# Antibody substitutions at an acylphosphatase interface

Target, a bacterial acylphosphatase: MVILKAKIYGKVQGVWFRKYTYDFAKCIGLVGIVKNLEDGSVLAKVSGRDDKLEQFKEFLVKGSPDSRVDKIDYSWQDSSTEYLTFEIES

Starting antibody Fv, with heavy (HC) and light (LC) chains each numbered sequentially: VH: EVQLVQSGAEVKKPGSSVKVSCKASGGSVDYSDISWVRQAPGQGLEWMGAIVFVIGEPNYAQKFQGRVTITADESTSTAYMELSSLRSEDTAVYYCARKIFGEPLPDYWGQGTLVTVSS VL: NFMLTQPHSVSESPGKTVTISCTRSSGNIGNTYVQWYQQRPGSAPTTVIYEDDERPSGVPDRFSGSIDSSSNSASLTISGLKTEDEADYYCQSSEDNEPVVVFGGGTKLTVL

Predicted starting complex, target first:
């Protein structure tokens, strides 16, 4: 499974970033995870159709009402893990 | 310039429903959170729920879960709040408020809609 | 859920300074943004402070906001009080992990 990995930097924790990411990913039919990292960033791993992944990238730049997204590092990952749904991880 | 214009005042009977509209202007609404807040006469502000236009899935305060339905129409830049099974204590001014994503900007408020529930 | 506690009323003379407190009952107030709203009778609320301490365009610099993590509280400070500052003031905060918003009970400011 080809996975888009995004590491999101800025004021992105404590602003419901994961919750809005979860809601958007479900709305457009993507699978994967979103979680907070100890360095204050957010990690998203997402898989789905290419056109939906582009919409997801556009969403991440905006984040949530109270967020400030300073930078996003993207990478692609080929993984034997297959996500069946989109989940928030602790 | 951001503006929110709400539908006009309504008088309703107990047991009926009301649907209040909130039209946003001043650019794209896609990445906007529209909250609904009510204020009973002489009382404080009470948050009811919210919706994001581009997501379309509402979040509700527990108190209103099951009675409130919040929807959004991106094509008309309009959000709606419908409150069912109305009671006299639902008499209030109903406000919409808009927060734009990812910008250090204040919330913007509609003018309010008075809903009067009387027997 | 949490509560935001404000004094029911405050009063002070023109030209003086008032501080309106807003204490959060549980969770860390510093983990989310606090907004402050002014409301005059018969009017919609208007934002006077957002993101803890930011002023919207058109709000005088005599309005300021602050956070005190040790008391788990936010404050709205109005210096150089004017009679037009007489209004109700509400603080607002949010849950950390869910998009749930809570308002304080409101404070009536009287300028004597």
């Amino acid at each position: 499974m080809v996975i888009l990995k995004a590491k999101i930097y800025g004021k992105v924790q404590g602003v419901w970033f994961r919750k809005y990411t979860y809601d958007f990913a479900k709305c457009i039919g993507l699978v994967g995870i979103v979680k907070n990292l100890e360095d204050g960033s957010v990690l998203a791993k997402v898989s789905g159709r290419d056109d939906k992944l582009e919409q997801f990238k556009e969403f991440l730049v905006k984040g949530s009402p109270d967020s400030r997204v300073d930078k996003i590092d993207y990478s692609w990952q080929d993984s034997s893990t297959e996500y069946l749904t989109f989940e928030i991880e602790s | 310039e951001v503006q929110l214009v709400q539908s006009g005042a309504e008088v309703k009977k107990p047991g009926s429903s009301v649907k209040v509209s909130c039209k946003a202007s001043g650019g794209s609404v896609d990445y906007s959170d529209i909250s609904w807040v009510r204020q009973a006469p002489g009382q404080g502000l009470e948050w009811m729920g919210a919706i994001v236009f581009v997501i379309g899935e509402p979040n509700y305060a527990q108190k209103f879960q099951g009675r409130v339905t919040i929807t959004a129409d991106e094509s008309t830049s309009t959000a709606y709040m419908e409150l069912s099974s109305l009671r006299s204590e639902d008499t209030a001014v109903y406000y919409c408020a808009r927060k734009i994503f990812g910008e250090p900007l204040p919330d913007y408020w509609g003018q309010g809609t008075l809903v009067t529930v009387s027997s | 859920n949490f509560m935001l506690t404000q004094p029911h009323s405050v009063s002070e003379s023109p030209g003086k300074t008032v501080t309106i407190s807003c204490t959060r009952s549980s969770g860390n107030i510093g983990n989310t943004y606090v907004q402050w709203y002014q409301q005059r009778p018969g009017s919609a609320p208007t934002t006077v402070i957002y993101e803890d301490d930011e002023r919207p365009s058109g709000v005088p610099d005599r309005f300021s906001g602050s956070i005190d993590s040790s008391s788990n509280s936010a404050s709205l400070t109005i210096s150089g009080l004017k009679t037009e500052d007489e209004a109700d003031y509400y603080c607002q905060s949010s849950e950390d992990n869910e998009p749930v918003v809570v308002f304080g009970g409101g404070t009536k400011l009287t300028v004597l």

All structures and binding effects described here come from computational prediction rather than measurement.

## The heavy-chain surface

HC Ile55, in CDR-H2, rests against target Asp23, Phe24 and Phe59. What does HC Ile55→Val do?

The mutant ranks lower, so the start remains the working design. No reliable pose emerges, but valine may be too short to fill this largely aromatic patch.

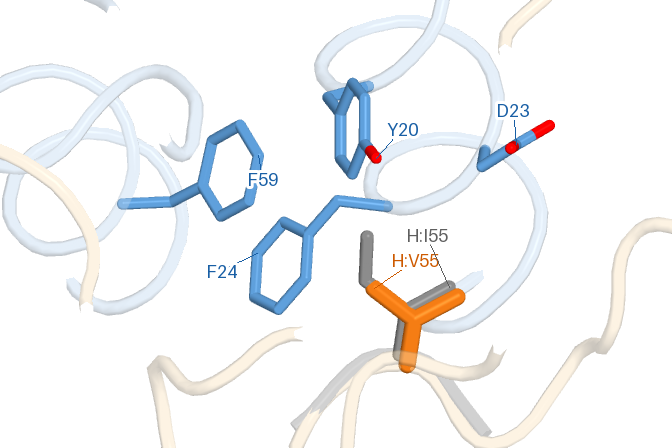
HC Ile55→Val beside target Tyr20, Asp23, Phe24 and Phe59, with the old side chain gray, the new one orange and target residues blue. Here and below, any dashes link polar atoms that lie close in one sampled model; the text counts only contacts that most of the models share.

HC Phe101, in CDR-H3, lies against target Tyr20, Phe59 and Lys62 through Pro65. How does HC Phe101→Leu compare?

The predicted gain is large, and this becomes the working design. Leucine packs against target Pro65, HC Gly102 shifts its backbone hydrogen bonding from target Ser64 and Pro65 to Lys62, and HC Val54 reaches target Phe24. The smaller side chain probably lets the loop settle better.

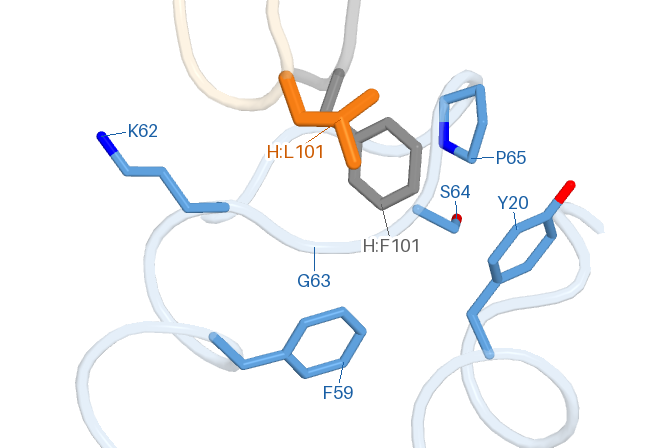
HC Phe101→Leu with target Tyr20, Phe59 and Lys62 through Pro65.

## The edges of the interface

LC Gly30, in CDR-L1, grazes target Lys11. What follows from LC Gly30→Trp?

The predicted effect is negative, and glycine stays. Tryptophan finds no lasting partner, so it may burden the loop with unused bulk.

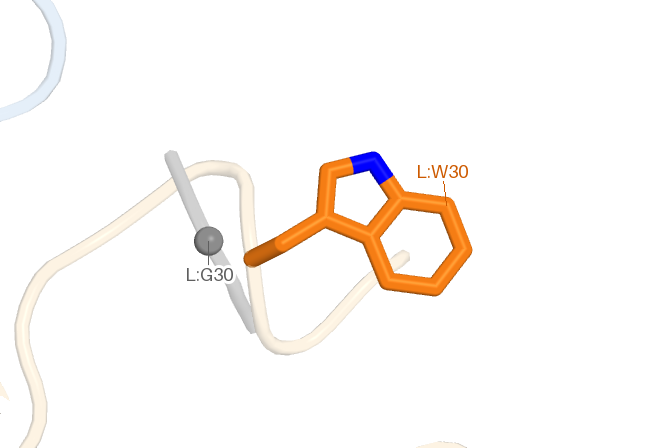
LC Gly30→Trp, with the earlier binder overlaid on the new pose and no target residue near enough to draw.

HC Asp30 has no stable target contact, the LC Thr32 backbone hydrogen-bonds to target Lys11, and LC Asn97 brushes target Trp16. How does HC Asp30→Lys + LC Thr32→Gln + LC Asn97→Asp fare?

It comes out ahead in the prediction, and all three substitutions are kept. HC Lys30 forms a salt bridge with target Glu58, which also gains a hydrogen bond from HC Tyr31. LC Gln32 bonds to the target Gly14 backbone, while LC Asp97 remains marginal. Charge pairing is a plausible cause, but this mutant cannot apportion credit.

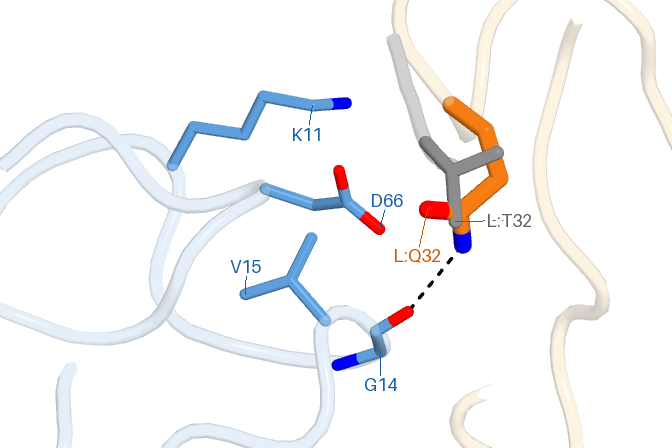
LC Thr32→Gln with target Lys11, Gly14, Val15 and Asp66.

## The CDR-H3 loop

HC Leu101 sits against target Pro65. What happens with HC Leu101→Gly?

The mutant is a far poorer predicted binder, so leucine stays. Its pose is uncertain; glycine presumably sacrifices nonpolar contact and loosens the loop.

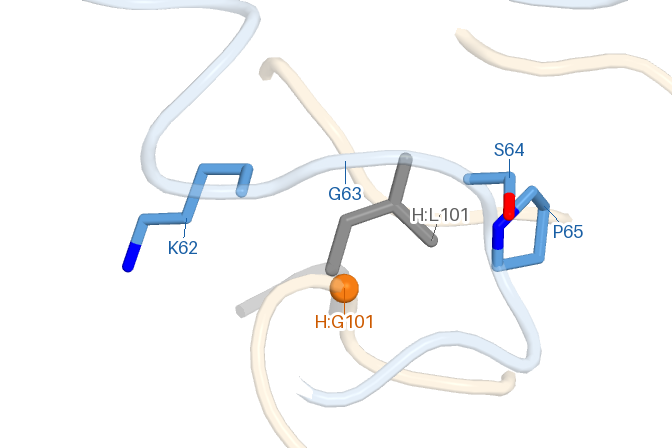
HC Leu101→Gly with target Lys62 through Pro65.

HC Glu103 only skims target Lys62. Where does HC Glu103→Trp rank?

It ranks far lower and is dropped. Without a dependable pose, contacts cannot explain this, though added bulk or the loss of negative charge near lysine could matter.

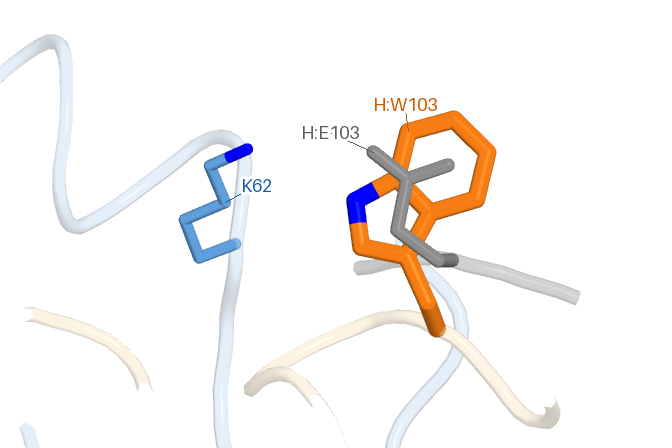
HC Glu103→Trp overlaid on the earlier pose, beside target Lys62.

## The light-chain loops

LC Asp97, in CDR-L3, lightly touches target Trp16. What does LC Asp97→Trp change?

The prediction is essentially unchanged, and aspartate stays. The new ring also just grazes target Trp16, suggesting a position with room to spare.

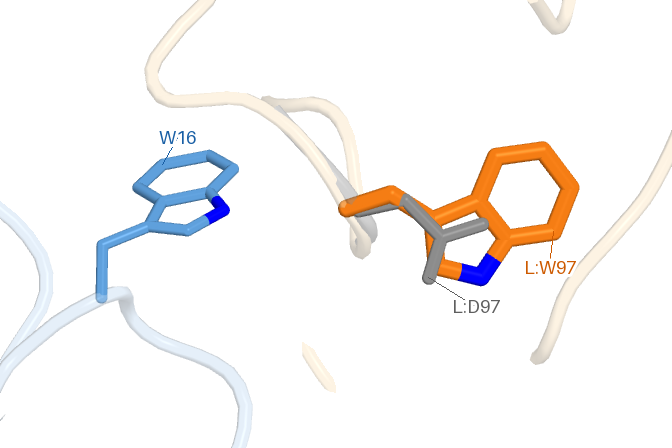
LC Asp97→Trp beside target Trp16.

LC Pro99 nestles against target Trp16 and Lys19. How does LC Pro99→Val fare?

A large predicted loss leaves proline in place. The mutant cannot be placed confidently. Proline's ring likely both shapes the loop and offers a snug surface for the target's tryptophan.

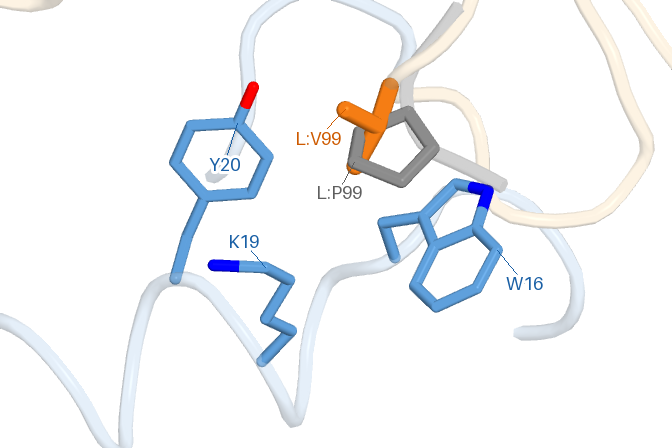
LC Pro99→Val overlaid on the earlier pose, with target Trp16, Lys19 and Tyr20.

LC Gln32 hydrogen-bonds to the target Gly14 backbone. What does the reversal LC Gln32→Thr do?

The two rank about level, and glutamine stays. Threonine restores its backbone bond to target Lys11 as LC Asn31 loses its own. Glutamine therefore seems unlikely to account for the triple mutant's gain.

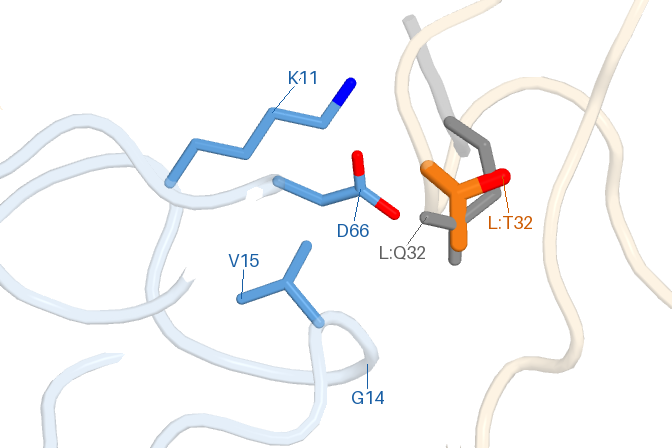
LC Gln32→Thr with target Lys11, Gly14, Val15 and Asp66.

LC Ser94, in CDR-L3, hydrogen-bonds to target Asp66. What is the effect of LC Ser94→Lys?

The predicted effect is strongly negative, so serine remains. No trustworthy pose results. Although lysine could pair with aspartate, it is probably too long for this space.

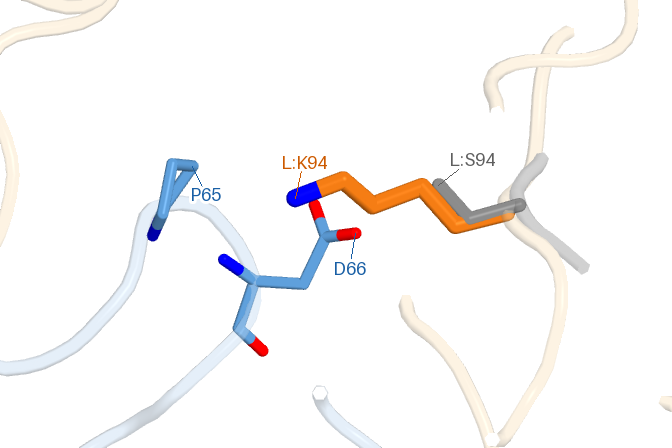
LC Ser94→Lys overlaid on the earlier pose, with target Pro65 and Asp66.

LC Asn31 bonds through its backbone to target Lys11. How does LC Asn31→Leu compare?

It roughly ties in the prediction and is not adopted. The bond persists, as suits a contact that needs no particular side chain.

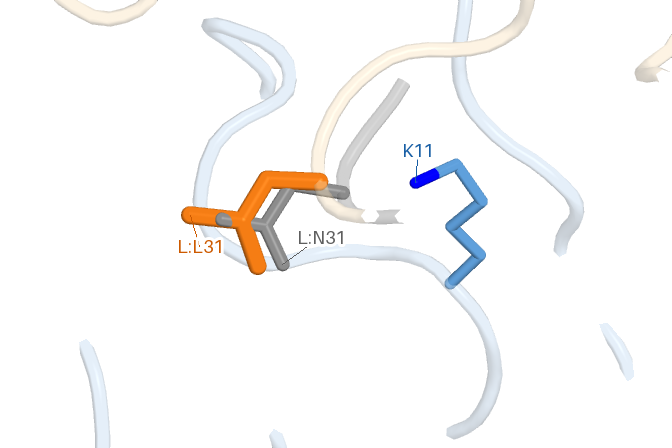
LC Asn31→Leu beside target Lys11.

## Around target Pro65 and Trp16

HC Lys99, in CDR-H3, scarcely reaches target Pro65. What comes of HC Lys99→Tyr?

The mutant comes out behind in the prediction and is set aside. Tyrosine packs against target Pro65 and bonds to its backbone, but HC Asp33 loses contact with that proline. The new interactions may not repay the disturbance.

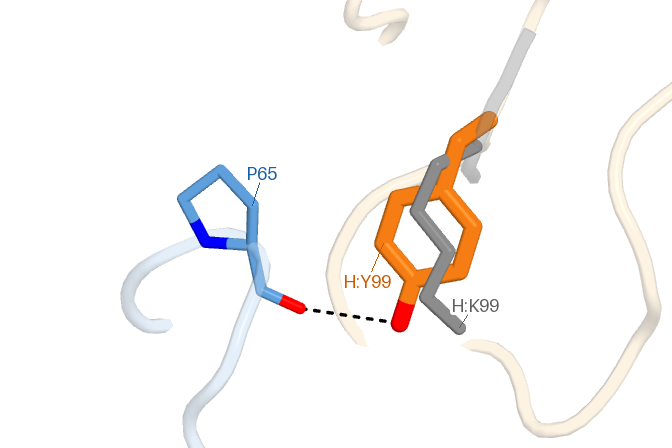
HC Lys99→Tyr beside target Pro65.

The LC Glu98 backbone hydrogen-bonds to target Trp16. Where does LC Glu98→Ile rank?

It ranks about the same, and glutamate stays. Isoleucine keeps the bond and adds packing against target Trp16, while LC Tyr33 loses its bond to target Arg68. These changes may cancel.

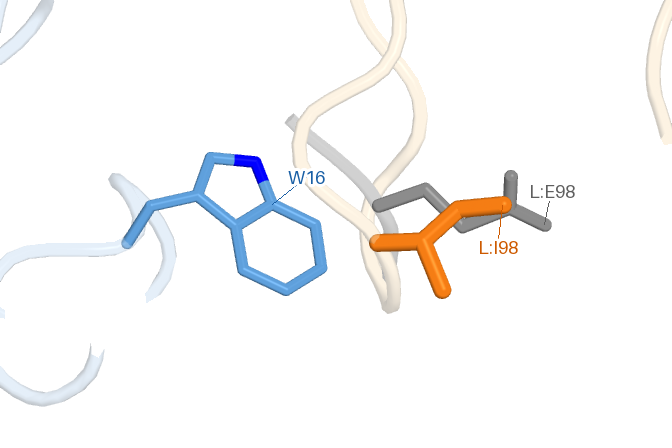
LC Glu98→Ile beside target Trp16.

LC Asp96 also makes a backbone hydrogen bond to target Trp16. What happens with LC Asp96→Trp?

The predicted loss is large, and the substitution is dropped. Tryptophan trades that bond for packing against target Gln13 and Gly14, and LC Asp97 gains a salt bridge to target Arg18. The bulky ring may pull CDR-L3 out of register.

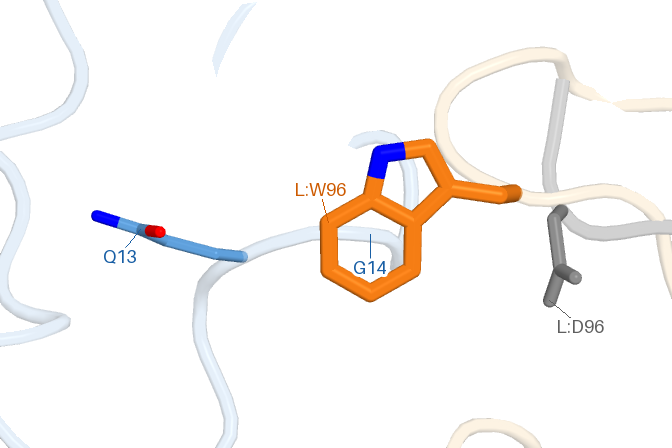
LC Asp96→Trp with target Gln13 and Gly14.

LC Asp97 makes only glancing contact with target Trp16. What does LC Asp97→Ile do?

The predicted effect is neutral, so aspartate remains. Isoleucine merely brushes target Trp16 and Lys19, again suggesting a tolerant position.

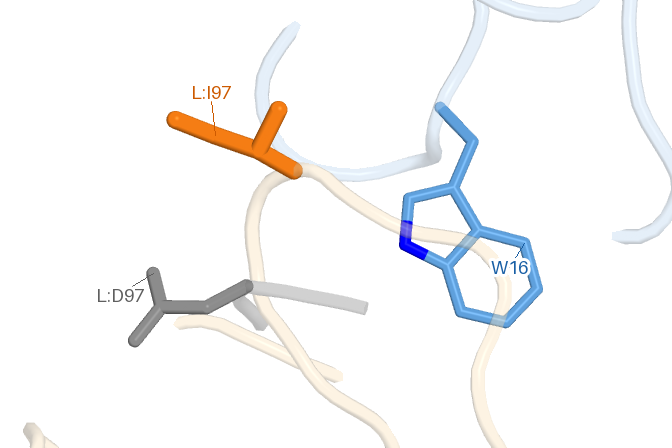
LC Asp97→Ile beside target Trp16.

LC Asp96 still has its backbone bond to target Trp16. How does LC Asp96→Pro fare?

The mutant is a better predicted binder and becomes the working design. Proline loses the bond and only grazes target Gly14, Val15 and Trp16, so contacts do not explain the gain. It may stiffen CDR-L3 in a suitable shape.

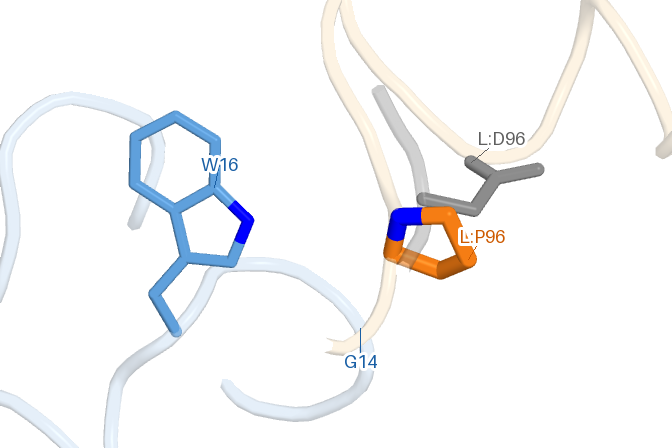
LC Asp96→Pro with target Gly14 and Trp16.

HC Leu101 now rests against target Lys62 and Pro65. What does HC Leu101→Phe do in this setting?

It ranks far lower, and leucine stays. Phenylalanine regains its broad contacts, but hydrogen bonds from HC Gly102 to target Lys62 and from HC Tyr31 to target Glu58 disappear. The ring seems to touch more at the expense of its neighbors' fit.

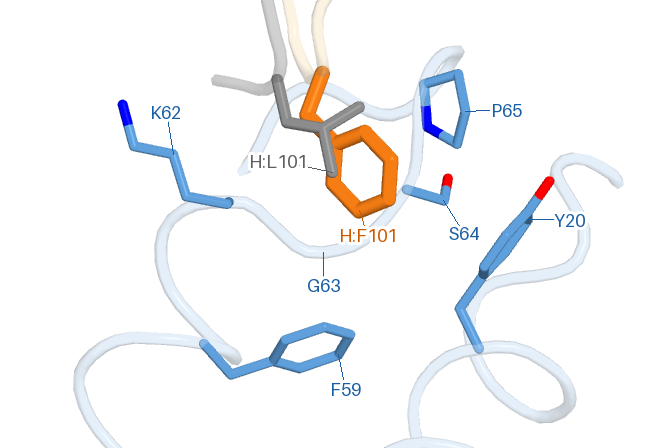
HC Leu101→Phe with target Tyr20, Phe59 and Lys62 through Pro65.

## The whole interface

The best design carries HC Asp30→Lys + HC Phe101→Leu + LC Thr32→Gln + LC Asp96→Pro + LC Asn97→Asp. It ranks far above the start, with a confidently predicted interface.

Its sequence: VH: EVQLVQSGAEVKKPGSSVKVSCKASGGSVKYSDISWVRQAPGQGLEWMGAIVFVIGEPNYAQKFQGRVTITADESTSTAYMELSSLRSEDTAVYYCARKILGEPLPDYWGQGTLVTVSS VL: NFMLTQPHSVSESPGKTVTISCTRSSGNIGNQYVQWYQQRPGSAPTTVIYEDDERPSGVPDRFSGSIDSSSNSASLTISGLKTEDEADYYCQSSEPDEPVVVFGGGTKLTVL

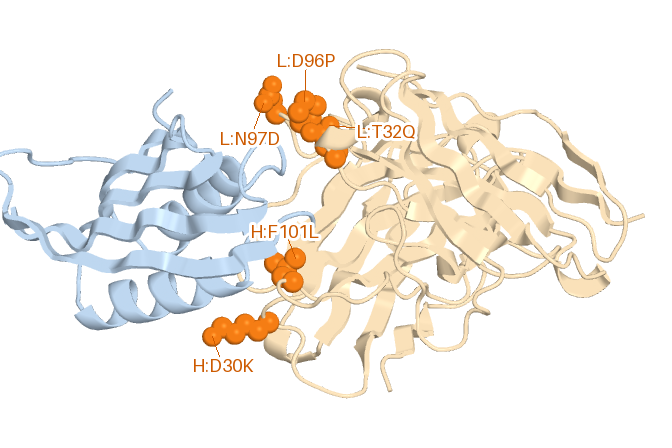
The final complex, with the target pale blue, the binder pale orange and side chains that differ from the start as orange spheres.

On the heavy chain, the predictions favor well-fitted aliphatic side chains: HC Ile55 against target Phe24 and Phe59, and HC Leu101 against target Lys62 and Pro65, where glycine appears too small and phenylalanine too large. HC Lys30 and Tyr31 offer charged and polar partners to target Glu58, although the lysine is never tested alone.

On the light chain, they favor a compact CDR-L3 around target Trp16, with LC Pro96, LC Pro99 and a small hydrogen-bonding LC Ser94 beside target Asp66. LC positions 31, 32, 97 and 98 tolerate the alternatives tried.

They disfavor large aromatics at HC 99, 101 and 103 and at LC 30 and 96, as well as lysine at LC 94. Against this target, a side chain that suits its loop appears to matter more than one that adds contacts.